Q: What is the starting design, and how does it sit on its target?

A: It is a nanobody against a DUF4431 domain-containing protein from Betaproteobacteria. Structures and changes in binding are all predictions here, not measurements.

Target: MGIRIRVLSMSLASLFYLSANATNCLKYEPDVVALTGLLHRATFPGKPNFESVASGDEPETGFYLTLKQRICTQQDSGPDRQGHDSVNEVQLVLTPDQYDSLRPQIGKQVALRGQLFSSFTGHHHTDVLLRVTQ

Starting nanobody: QVQLQESGGGLVQAGGSLRLSCAASGYTSSIYGTGWYRQAPGKEREFVAAINWDGNTWYADSVKGRFTISRDNAKNTVYLQMNSLKPEDTAVYYCAATTRSGDRFEYWGQGTQVTVSS

The two are predicted to dock like this:
């Protein structure tokens, strides 16, 4: 019911709504962001076609973060900087040492810091990825 | 390893056209994305256009509708067709490539100069 204000505040609500959605989205690198979520493994089809393991593509297993809260990202210039309105999972880009450090945390909620980029090759299995720095 | 060689740059009048080529050699089967970047004197390098392994393309807003990226897999060559050129398109144009394991463009050509006169 509580939409009685929708008619007369439509233009003001629209301006406020648009401003809130546009200005709160996360920026891509070089900005550092902090994300919290469930750390888990996932496997996706890899080379040559990135379509189906059952059809002969190699499996690619990596670490992923299912986000506690959905995020959005700001559109920027570049194939790896495309804006996304609603992101609930990010593929992690990790060094070997970071894999070792995070392996015991699989299945747990973690907070990770790093820089974002967006998917543009077949090896990128989520719309937005986090290159972990800490 | 991958080597990239740009060609096709030069001097052209405003409103004219040029086609840049980026010929790849070496382990070209490892390339999953190719892009064009440009740098004008005193400015930071900026993105122009990119094409990935499945044929998706991206363009900077400043070049949309004027530039077209395409690929010829038989020649291991990516093209940038530049139409309706403007003086602000004057820059050194660089080809760049990323591999299946890379999250950034790791391989770069030496660059080719494009100069657009009014």
């Amino acid at each position: 019911m509580g939409i009685r204000i929708r008619v007369l505040s439509m233009s003001l609500a629209s301006l406020f709504y648009l401003s809130a959605n546009a200005t709160n989205c996360l920026k891509y690198e070089p900005d550092v962001v902090a994300l919290t979520g469930l750390l888990h493994r996932a496997t996706f089809p890899g080379k040559p076609n990135f379509e189906s393991v059952a059809s002969g593509d190699e499996p690619e297993t990596g670490f992923y973060l299912t986000l506690k809260q959905r995020i959005c990202t700001q559109q920027d210039s570049g194939p790896d900087r495309q804006g996304h309105d609603s992101v609930n999972e990010v593929q992690l880009v990790l060094t070997p040492d970071q894999y070792d450090s995070l392996r015991p945390q699989i299945g747990k909620q973690v907070a990770l810091r790093g820089q974002l980029f967006s998917s543009f090759t077949g090896h990128h299995h989520t719309d937005v990825l986090l290159r972990v720095t800490q | 390893q991958v080597q990239l060689q740009e060609s096709g740059g030069g001097l052209v009048q405003a409103g004219g056209s040029l086609r840049l080529s980026c010929a790849a050699s070496g382990y070209t089967s490892s390339i999953y994305g190719t892009g064009w970047y440009r740098q004008a004197p005193g400015k930071e390098r900026e993105f122009v256009a990119a094409i990935n392994w499945d044929g998706n393309t991206w363009y900077a807003d400043s070049v949309k509708g004027r530039f077209t990226i395409s690929r010829d897999n038989a020649k291991n060559t990516v093209y940038l067709q530049m139409n309706s050129l403007k003086p602000e398109d004057t820059a050194v144009y660089y080809c760049a490539a990323t591999t299946r394991s890379g999250d950034r463009f790791e391989y770069w050509g030496q660059g080719t100069q494009v100069t657009v006169s009014s």

Numbering is sequential along each chain, with no antibody scheme. The binder's Phe47, Ala50, Trp58 and Phe105 gather around target Pro79. Its Tyr32, Asn52, Trp53, Thr98 and Arg100 meet the target loop from Phe120 to His123, while its Asp103 and Arg104 form salt bridges with target Arg131 and Glu29, respectively.

Q: What does the binder substitution Arg104Gln do in CDR3?

A: Arg104 pairs with target Glu29 but also lies near the like-charged Arg131. The substitution is computed to be unfavorable. The variant has no reliable pose, though the result suggests that the salt bridge outweighs the repulsion.

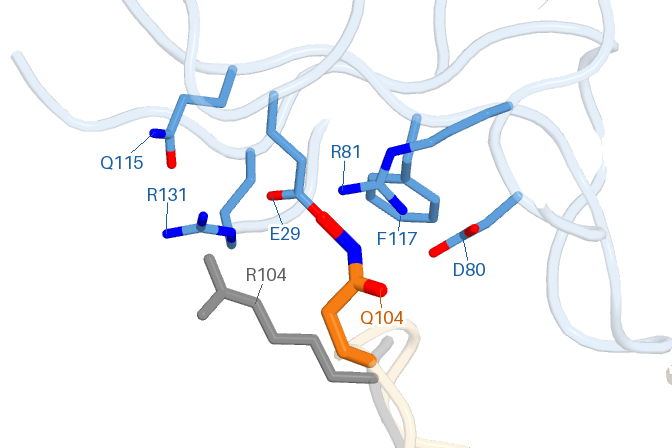
Arg104Gln near target Glu29 and Arg131, with the old side chain gray, the new one orange and target residues blue. In every panel, a dashed line is a polar contact in that particular model; some don't hold up in repeat predictions, and the text doesn't count them.

Q: What about Trp58Leu in CDR2?

A: Trp58 rests against target Pro79, Gln82 and Phe120. Leucine is computed to be strongly unfavorable, and the binder's placement becomes uncertain. Aromatic rings stack well on proline, and a smaller, branched side chain probably cannot supply that broad face.

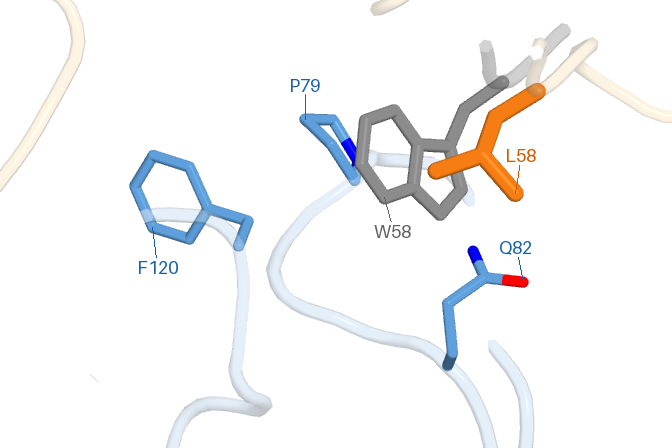
Trp58Leu beside target Pro79, Gln82 and Phe120.

Q: And Trp58Pro together with Gly102Ser?

A: Trp58 has those same partners, and Gly102 in CDR3 grazes target His124. This pair is computed to be very unfavorable, with no dependable pose. Losing the ring could be enough, as with leucine, but serine's share is unknown.

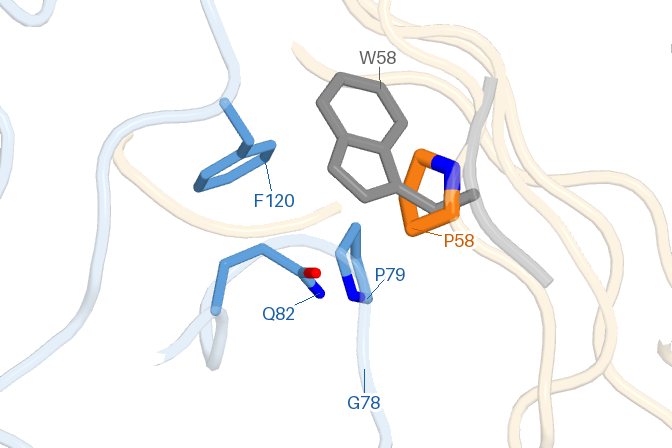
Trp58Pro beside target Gly78, Pro79, Gln82 and Phe120.

Q: How does Tyr32Ile with Arg100Ala fare?

A: Tyr32 in CDR1 lies against target Phe50, Thr121 and His123. Arg100 touches target His123 and sits near the positive Lys47. The variant is computed to be about neutral, so the starting design remains the running best. Ile32 keeps Thr121 and His123 but loses Phe50, and Ala100 still reaches His123. Reduced repulsion may offset reduced packing.

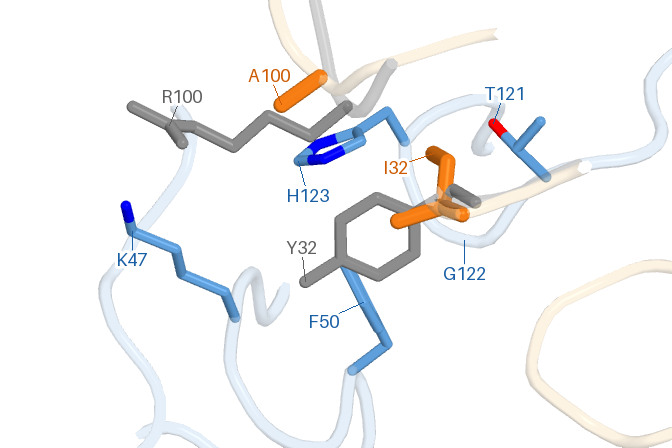
Tyr32Ile and Arg100Ala among target Lys47, Phe50, Thr121 and His123.

Q: What happens with Trp53Ile in CDR2?

A: Trp53 leans on target Phe50, Thr121 and Gly122. The change is computed to be favorable and joins the running best. Ile53 has no lasting target contact, and the binder shifts. Arg100 gains packing on target Phe50 and a backbone hydrogen bond to Thr121, and Trp58 reaches target Gly78. In exchange, Tyr32 leaves target Phe50, Trp58 leaves Gln82, and Asn52 loses its hydrogen bond to the Phe120 backbone. The bulky ring may have kept CDR3 from settling against the loop.

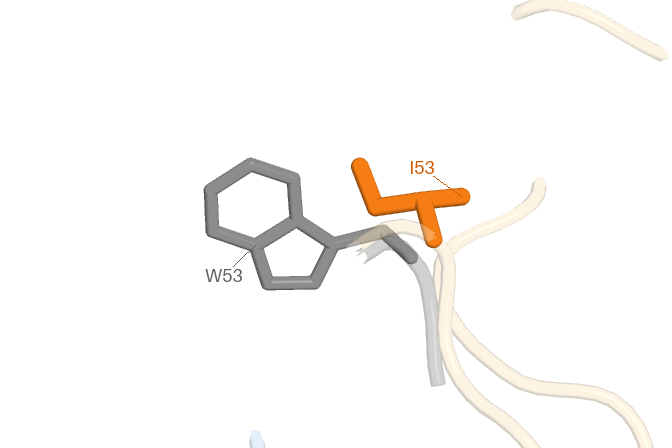
Trp53Ile, with the earlier binder overlaid on the variant's pose and no target residue near enough to draw.

Q: From there, what about Tyr32Ile with Arg100Tyr?

A: Tyr32 now touches target Thr121. Arg100 lies on target Phe50 and hydrogen-bonds through its backbone to Thr121, Gly122 and His123. Together the substitutions are computed to be strongly unfavorable. Ile32 keeps its contact, and Tyr100 meets target Lys47, Phe50 and His123, but only the bond to His123 survives. The binder's Ser101 also loses target Phe50, and Gly102 loses its backbone bonds to target Thr121 and His124. Disruption of this network is the likely cost, though neither substitution is isolated.

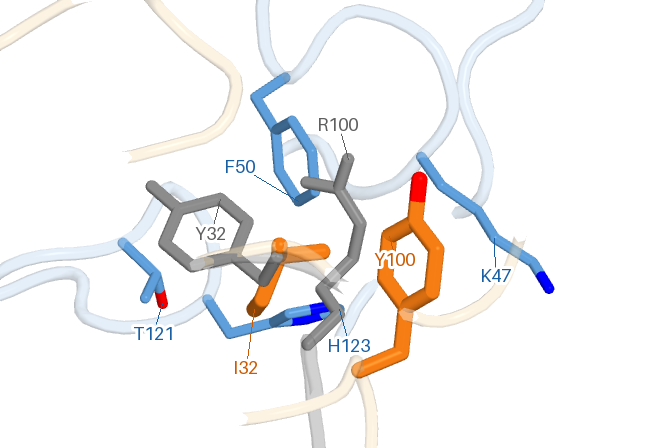
Arg100Tyr and Tyr32Ile near target Lys47, Phe50, Thr121 and His123, with the earlier binder overlaid on the variant's pose.

Q: What does Phe105Ile do?

A: Phe105 in CDR3 contacts target Pro79 and Phe120. Isoleucine is computed to be highly unfavorable, leaving the pose unresolved. Hydrophobicity alone seems insufficient, perhaps because a flat ring fits these two cyclic side chains better.

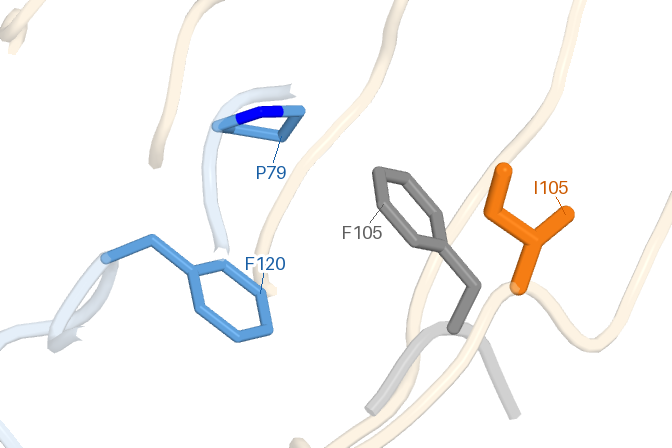
Phe105Ile beside target Pro79 and Phe120.

Q: And Gly102Ser with Asp103Tyr?

A: The Gly102 backbone hydrogen-bonds to target Thr121 and His124, while Asp103 touches target Val93 and bonds to His124. The combination is computed to be very unfavorable, and no clear binding mode emerges. Either larger side chain could crowd this closely fitted stretch.

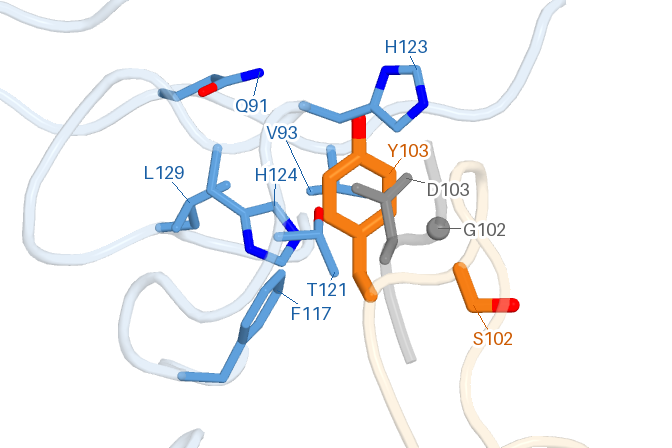
Asp103Tyr and Gly102Ser near target Val93, Phe117, Thr121 and His124.

Q: How does Trp58Leu fare in the shifted pose?

A: Here Trp58 covers target Gly78 and Pro79. Leucine is again computed to be strongly unfavorable, without a trustworthy pose. Pro79 is the partner common to both settings, which points to the ring's packing there.

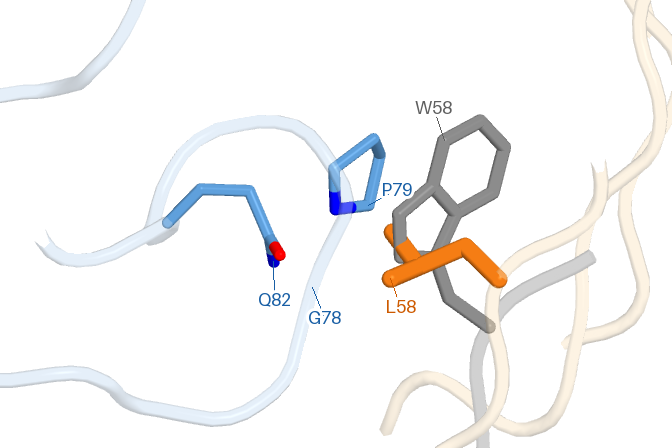
Trp58Leu beside target Gly78, Pro79 and Gln82.

Q: What about Ile53Ser with Thr98Val?

A: Ile53 has no stable partner, and Thr98 in CDR3 touches target Phe120. This variant is computed to be favorable, and both substitutions enter the running best. Ser53 also stays clear of the target, while Val98 contacts both Phe120 and Thr121. Replacing a hydroxyl with a methyl may suit that aromatic surface, and serine may suit solvent, but their contributions cannot be separated.

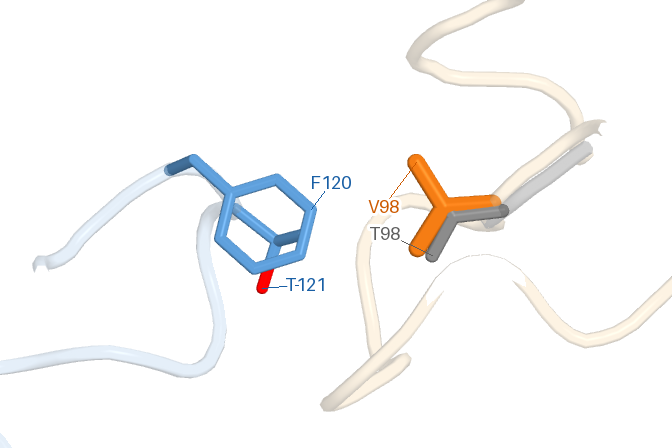
Thr98Val beside target Phe120 and Thr121.

Q: And Ser101Ala with Glu106Gln?

A: Ser101 brushes target Phe50, Thr121 and His123, and Glu106 makes no consistent contact. The pair is computed to make little difference and is not kept. Ala101 rests on Phe50, and Gln106 remains out of contact. Apparently neither the hydroxyl nor the charge contributes much.

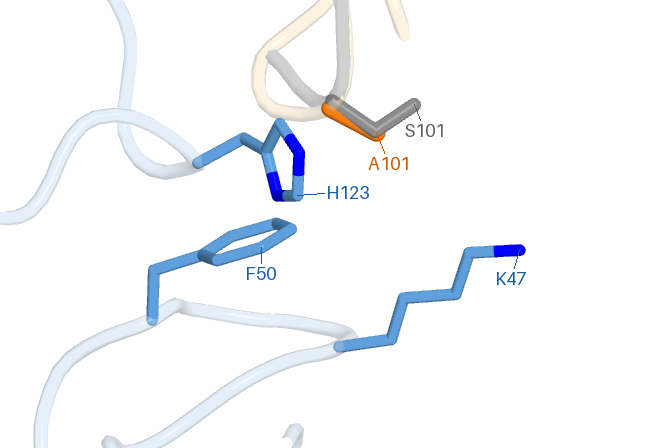
Ser101Ala near target Lys47, Phe50 and His123.

Q: What does Asp103Thr do?

A: Asp103 sits against target Val93 and hydrogen-bonds to His124. Threonine is computed to be highly unfavorable, and the complex cannot be placed reliably. A neutral, branched side chain probably cannot reproduce the carboxylate's hydrogen bonding.

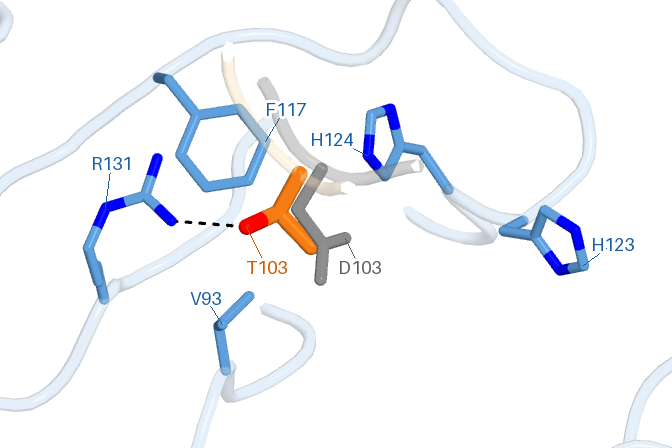
Asp103Thr among target Val93, Phe117, His124 and Arg131.

Q: How about Ala50Asp with Gly102Arg?

A: Ala50 touches target Pro79, and Gly102 makes its backbone bonds to target Thr121 and His124. The result is computed to be strongly unfavorable, with the pose in doubt. Burying a charge against proline or forcing arginine into a tight turn could each explain it.

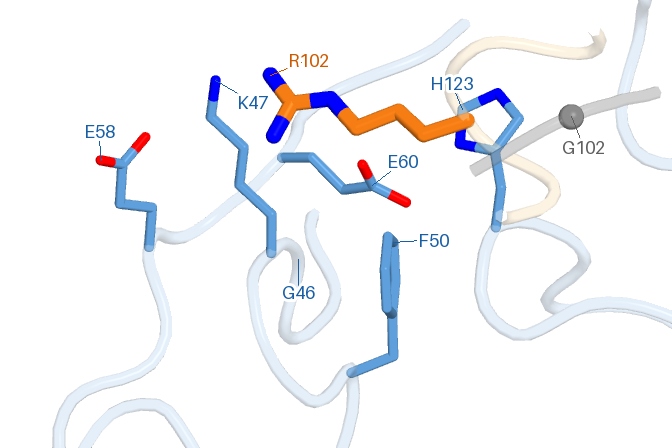
Gly102Arg near target Lys47, Phe50, Glu58, Glu60 and His123, with the variant overlaid on the earlier pose.

Q: What happens with Gly33Met and Ser101Ala?

A: Gly33 in CDR1 has no regular target contact, and Ser101 only skims target Phe50, Thr121 and His123. This variant is computed to be strongly favorable and becomes the running best. Met33 reaches target Pro79 and Phe120, Ala101 keeps the same light contacts, and Trp58 loses target Gly78. Methionine plausibly fills a hydrophobic gap. Since Ser101Ala changed little alongside Glu106Gln, Met33 is the likelier cause, although it never appears alone.

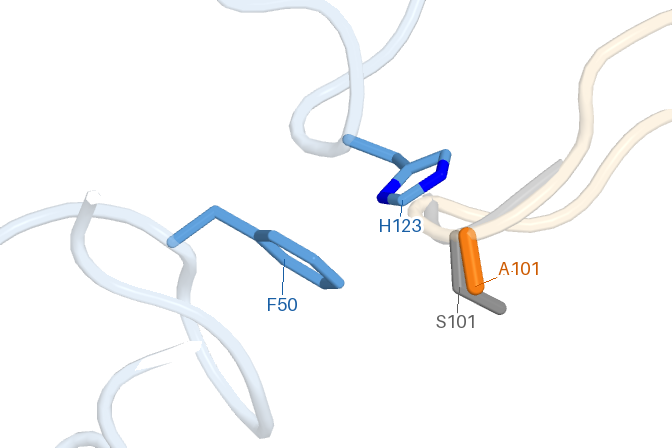
Ser101Ala near target Phe50 and His123.

Q: And Asp103Gly?

A: Asp103 contacts target Val93, bonds to His124 and now has a backbone hydrogen bond to target Arg131. Glycine is computed to be very unfavorable, and no convincing pose results. As with threonine, the carboxylate is gone, and extra flexibility may also loosen CDR3.

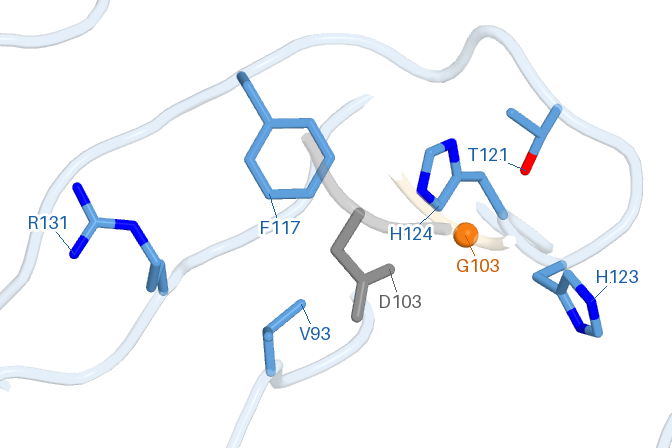
Asp103Gly among target Val93, Phe117, His124 and Arg131.

Q: Which design is best overall?

A: The one carrying Gly33Met, Trp53Ser, Thr98Val and Ser101Ala. It is predicted to bind far better than the start, and its interface is modelled with confidence.

Final nanobody: QVQLQESGGGLVQAGGSLRLSCAASGYTSSIYMTGWYRQAPGKEREFVAAINSDGNTWYADSVKGRFTISRDNAKNTVYLQMNSLKPEDTAVYYCAAVTRAGDRFEYWGQGTQVTVSS

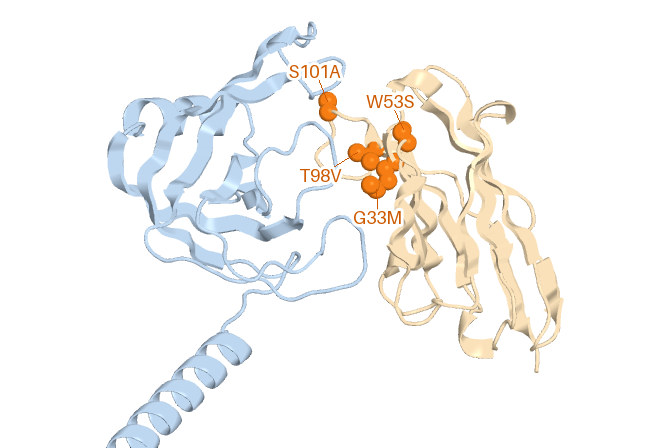
The whole final complex, with the target pale blue, the binder pale orange and side chains that differ from the start as orange spheres.

Q: What does this target want from a binder?

A: The predictions favor nonpolar packing around target Pro79 and Phe120, supplied by the binder's Met33, Phe47, Ala50, Trp58 and Val98. They favor aromatic rings over aliphatic replacements at binder positions 58 and 105, although Phe105 is not among the final design's contacts.

Along the target loop from Thr121 to His124, they favor backbone hydrogen bonds from the binder's Arg100 and Gly102, with aspartate at 103 bonding to His124. Glycine is the cautious choice at 102, though it is only ever replaced alongside another residue. Arginine is preferred to glutamine at 104, on evidence from the starting pose.

The things to avoid appear to be tryptophan's bulk at binder position 53, loss of the carboxylate at 103, and changes that trade CDR3's backbone hydrogen bonds for more side-chain packing.